The target is a hemerythrin domain-containing protein from an unclassified Sphingobium: MDLDLLHTQHAEITVTARQLADAIAQPAQPAGIGQLRWRLARIVMTHLALEDRIVYPALQRSPDPEQRAQAALLQRQMGGLAQQFADYTAGWSDDRITREWPLFCAQTRVILEVLDARIALEDRFFTPILPELQRLMRG

The starting binder is a nanobody: QVQLVESGGGLVQAGGSLRLSCAASGFTSGYYILYWYRQAPGKEREWVAAIFWGFGFTEYADSVKGRFTISRDNAKNTVYLQMNSLKPEDTAVYYCYVRSARDYWGQGTQVTVSA

The site spans target helices between R76 and L121, where a hydrophobic patch around V110 and V114 lies among polar and charged residues. The nanobody meets it with framework residues and three loops, CDR1, CDR2 and CDR3. Positions are numbered sequentially along each chain, without an antibody numbering scheme. All structures and effects on binding described here are computed predictions, not laboratory measurements.

## Variant 1: positions 99 and 103

Mutating R to S at position 99 and D to T at position 103 gives a much poorer predicted binder than the start. In CDR3, R99 hydrogen-bonds to the backbone of target D87, and D103 forms a salt bridge with target R96. The neutral replacements probably cannot sustain these links, and no reliable binding mode emerges.

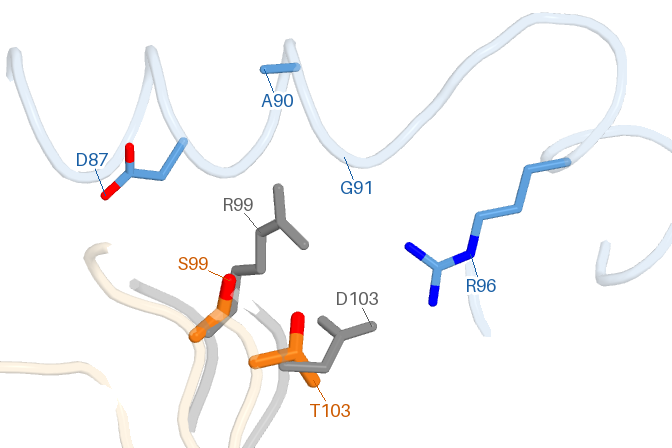
Mutations R to S at position 99 and D to T at position 103, with old side chains gray, new ones orange, and target residues including D87 and R96 blue. These views use one predicted model apiece and draw its polar contacts as dashes; only those that persist from model to model count as bonds in the text.

## Variant 2: position 100

With S to F at position 100, the nanobody is a much poorer predicted binder. The CDR3 serine only grazes target D87, yet its replacement leaves the complex uncertain. There may be no room for a ring against this polar edge.

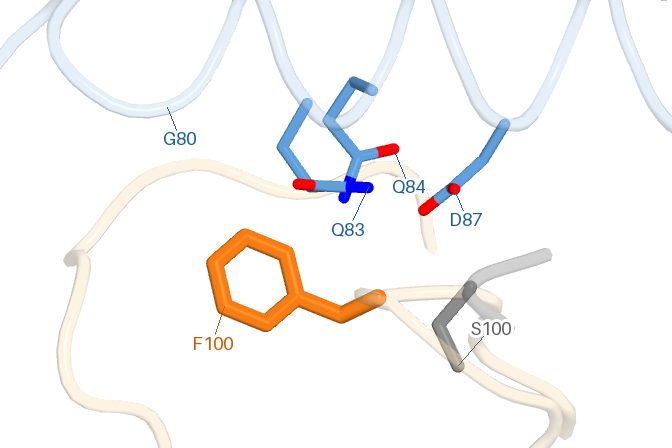
S to F at position 100, near target Q84 and D87.

## Variant 3: positions 31 and 52

Combining Y to F at position 31 with F to M at position 52 makes a far poorer predicted binder, with no dependable placement. Binder Y31 lies against target R76 and G80, and binder F52 covers target V114. Losing either the hydroxyl or the flat ring could be responsible.

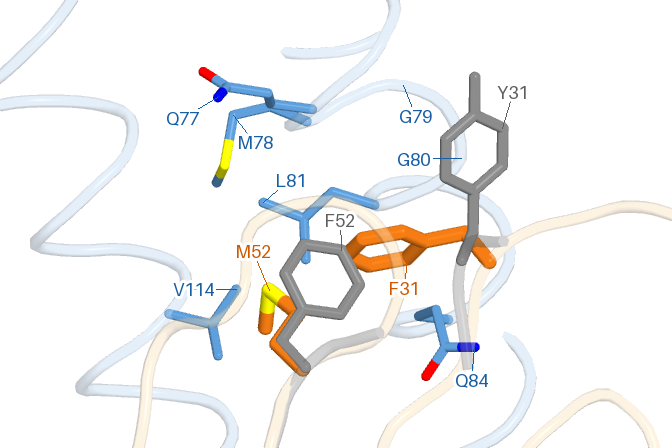
Y to F at position 31 and F to M at position 52, with target G80, Q84 and V114.

## Variant 4: positions 54 and 100

G to L at position 54 plus S to T at position 100 yields a much poorer predicted binder. The original residues merely brush target Q77 and D87, respectively, so their contacts do not explain why the docking becomes uncertain.

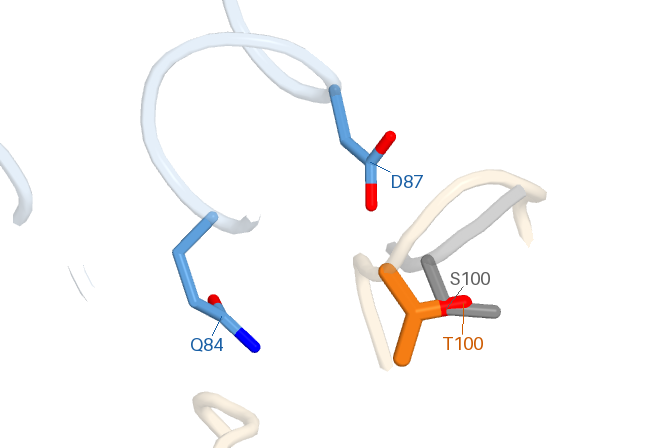
S to T at position 100, beside target Q84 and D87.

## Variant 5: positions 32 and 52

The variant with Y to R at position 32 and F to I at position 52 is a far poorer predicted binder and cannot be placed reliably. Binder Y32 hardly reaches target Q84, whereas binder F52 rests on target V114. Branched isoleucine may fit there badly, though neither mutation is isolated.

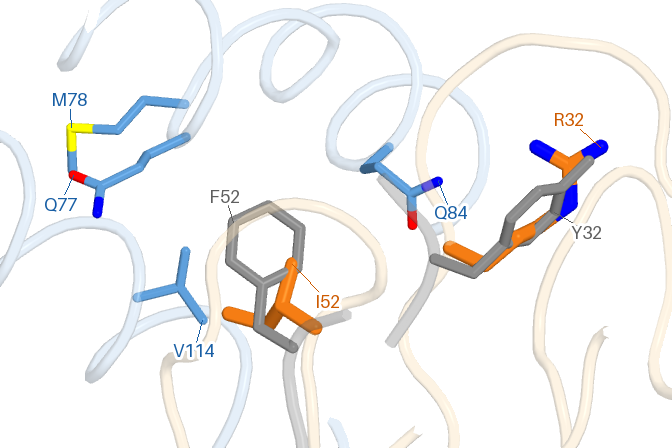
Y to R at position 32 and F to I at position 52, with target Q77, Q84 and V114.

## Variant 6: positions 57 and 101

Mutating F to V at position 57 and A to S at position 101 gives a better predicted binder. In CDR2, valine keeps the ring's contacts with target E113 and V114, and binder E59 now also lies against E113, perhaps using the freed space. Binder residue 101 still only skims target D87. Both mutations are carried forward as the running best.

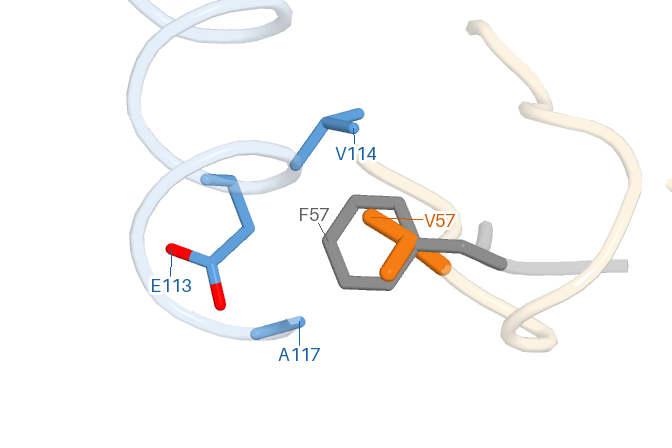
F to V at position 57, near target E113 and V114.

## Variant 7: positions 32 and 55

Y to R at position 32 with F to L at position 55 makes a better predicted binder. Where tyrosine offers little contact, the long CDR1 arginine hydrogen-bonds to the backbone of target R76 and Q77. In CDR2, leucine trades the ring's contacts with target Q77, R118 and L121 for hydrophobic packing against M78. Either change could help, and both join the running best.

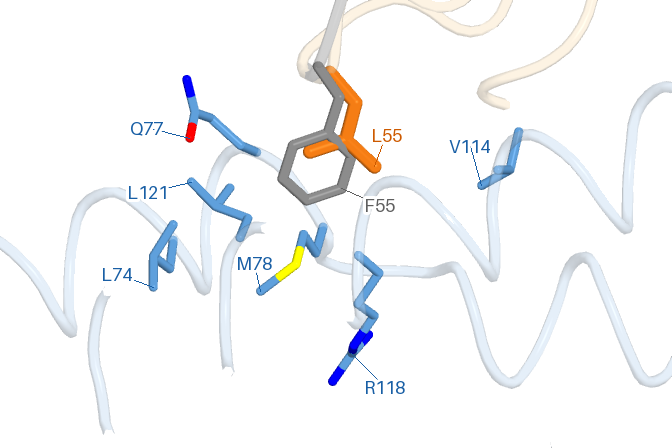
F to L at position 55, among target Q77, M78, R118 and L121.

## Variant 8: position 35

Changing Y to L at position 35 produces a much poorer predicted binder, with no trustworthy arrangement of the chains. This CDR1 tyrosine lies across target Q107 and V110. Leucine stays hydrophobic but probably lacks the reach and flat face to cover both.

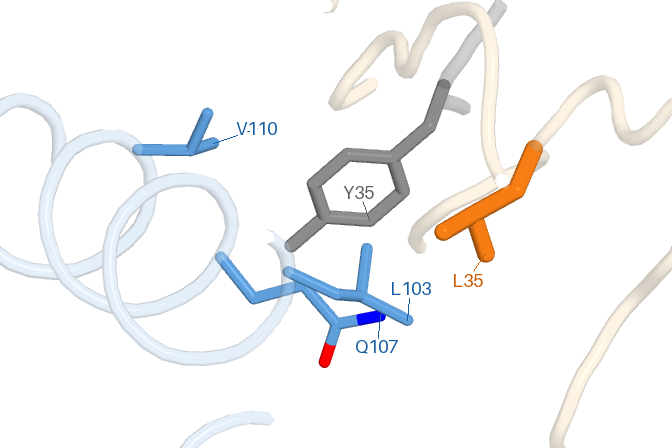
Y to L at position 35, beside target Q107 and V110.

## Variant 9: positions 31 and 99

With Y to D at position 31 and R to K at position 99, the design is a poorer predicted binder. Aspartate gains contact with target G80 and a backbone hydrogen bond to Q84, and CDR2 adds some packing. However, lysine touches target D87 without arginine's hydrogen bond, and binder R32 and Y60 lose hydrogen bonds to target R76 and R109, respectively. These losses appear to outweigh the gains.

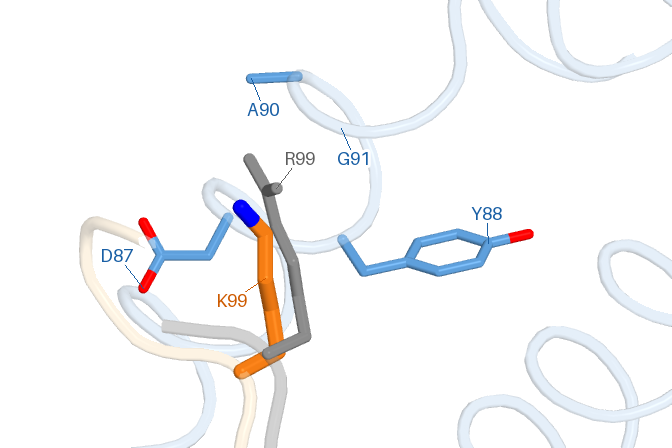
R to K at position 99, near target D87 and Y88.

## Variant 10: positions 32 and 103

Pairing R to S at position 32 with D to W at position 103 gives a far poorer predicted binder whose position on the target is unresolved. Serine is probably too short to reach the backbone of target R76 and Q77, and tryptophan cannot form the salt bridge with target R96.

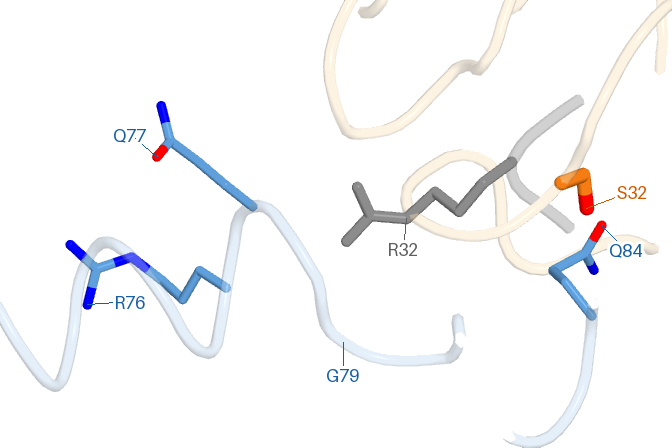
R to S at position 32, with target R76, Q77 and Q84.

## Variant 11: positions 35 and 55

Y to R at position 35 and L to F at position 55 together make a much poorer predicted binder, lacking a credible docking. The mutations replace side chains that cover target Q107, V110 and M78. Since earlier designs dock with F55, suspicion falls mainly on losing the tyrosine.

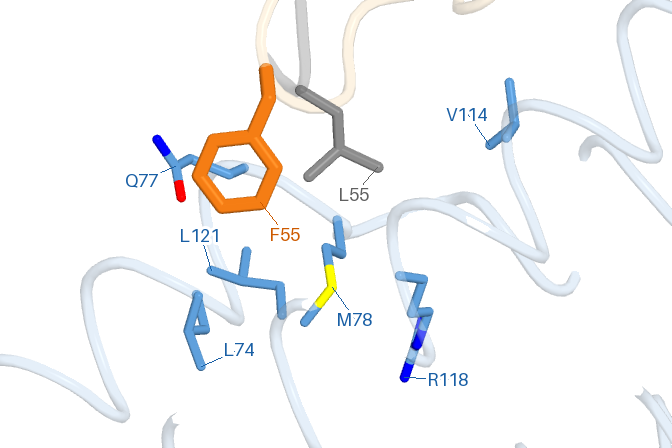
L to F at position 55, near target M78, R118 and L121.

## Variant 12: positions 35 and 52

Carrying Y to R at position 35 and F to Q at position 52, this variant is a far poorer predicted binder. Its contacts are uncertain, but polar side chains are likely poor substitutes for two rings over the hydrophobic target residues V110 and V114.

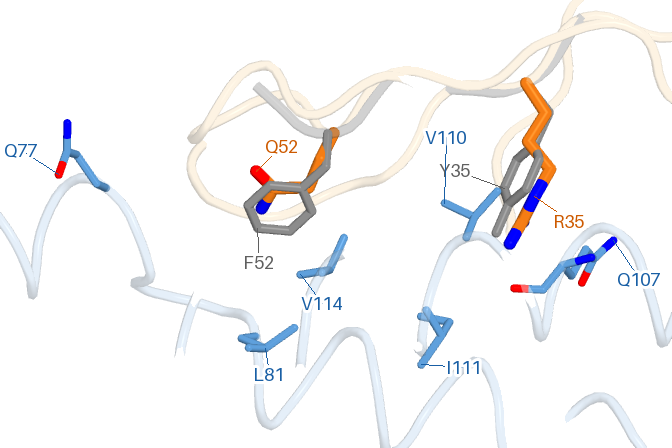
Y to R at position 35 and F to Q at position 52, with target Q107, V110 and V114.

## Variant 13: positions 54 and 100

Mutating G to M at position 54 and S to T at position 100 yields a much poorer predicted binder with no reliable orientation. The original light contacts with target Q77 and D87 offer no explanation. As in variant 4, CDR2 may need glycine's flexibility, or the shared threonine may disturb CDR3.

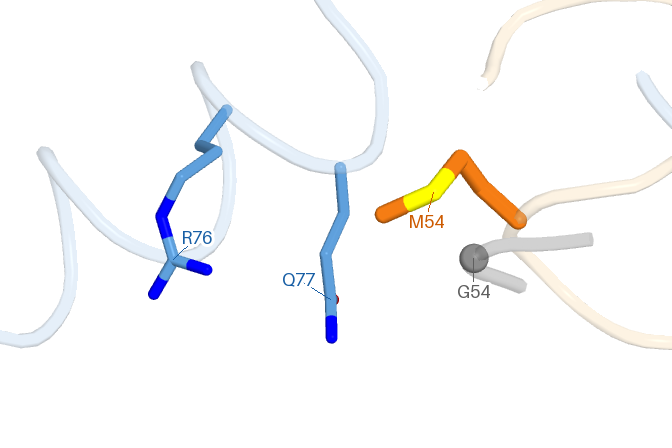
G to M at position 54, beside target R76 and Q77.

## Variant 14: positions 52 and 99

F to L at position 52 plus R to G at position 99 results in a far poorer predicted binder, and the complex is ill defined. The pair removes both the ring over target V114 and the side chain that hydrogen-bonds to target D87. Either loss might suffice.

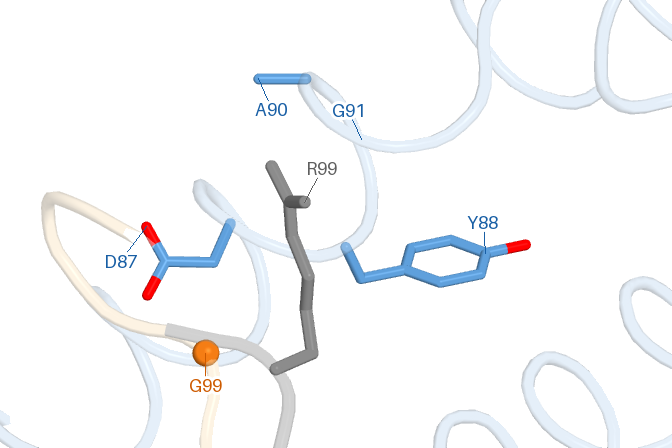
R to G at position 99, near target D87 and Y88.

## Variant 15: position 53

Changing W to G at position 53 gives a better predicted binder. The CDR2 tryptophan only grazes target Q77, and glycine makes no lasting contact. Elsewhere, binder Y31 and I33 gain backbone hydrogen bonds to target Q84, and Y31 settles against target Q77, although binder R32 loses its bond to target R76. Removing the bulky ring may let CDR1 seat more closely. This variant becomes the running best.

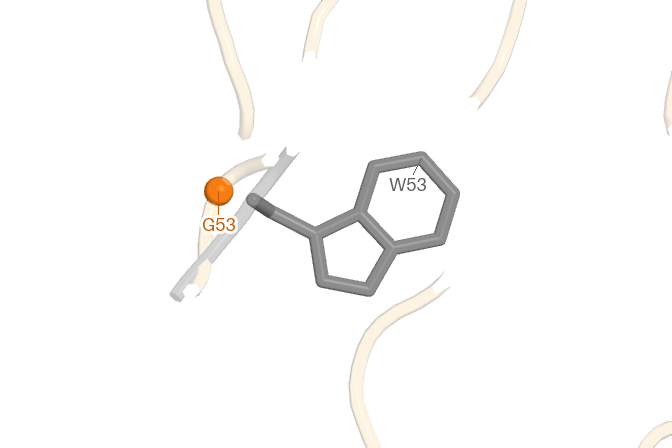
W to G at position 53, with no target residue close enough to draw.

## Variant 16: positions 55 and 59

With L to H at position 55 and E to I at position 59, the nanobody is a much poorer predicted binder. The more polar histidine keeps leucine's contact with target R118 but loses M78 and A117. Isoleucine removes a like-charge pairing with target E113, but also the salt bridge to R109. Binder Y31 and V57 lose contacts too, suggesting that the disturbance spreads across the interface.

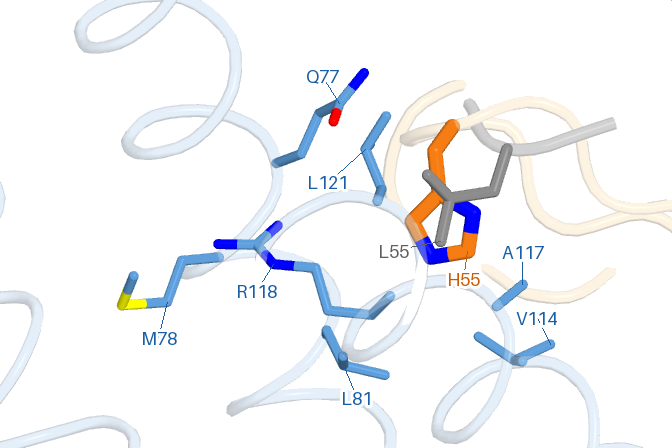
L to H at position 55, among target M78, A117 and R118.

## What the target favors

The overall best is variant 15, a far better predicted binder than the start. It carries the new residues R32, G53, L55, V57 and S101.

Its sequence is: QVQLVESGGGLVQAGGSLRLSCAASGFTSGYRILYWYRQAPGKEREWVAAIFGGLGVTEYADSVKGRFTISRDNAKNTVYLQMNSLKPEDTAVYYCYVRSSRDYWGQGTQVTVSA

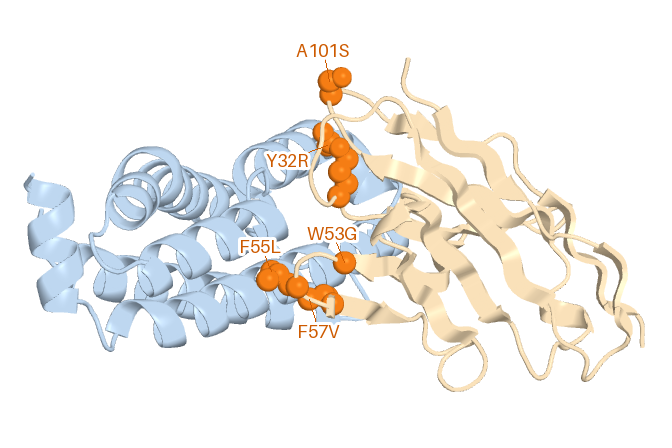
The final complex, with the target pale blue, the binder pale orange, and side chains that differ from the start as orange spheres.

The predictions favor an aromatic center, with binder Y35 over target Q107 and V110, and binder F52 over target L81 and V114. Every variant replacing either ring fares much worse, though only Y35 is changed alone. Binder I33, Y37, W47 and A50 extend this packing but remain untested.

Around that center, the favored design has smaller CDR2 residues: glycine at 53, aliphatic L55 against target M78, A117 and R118, and V57 against target E113 and V114. Polar contacts line the rim, where the CDR1 backbone and binder R32 meet target Q84, acidic E59 pairs with target R109, and R99 hydrogen-bonds to the backbone of target D87.

The predictions argue against losing the central rings or placing a bulky ring at binder position 100. Less certainly, because the mutations come in pairs, they also disfavor enlarging binder G54 or replacing E59, R99 or D103.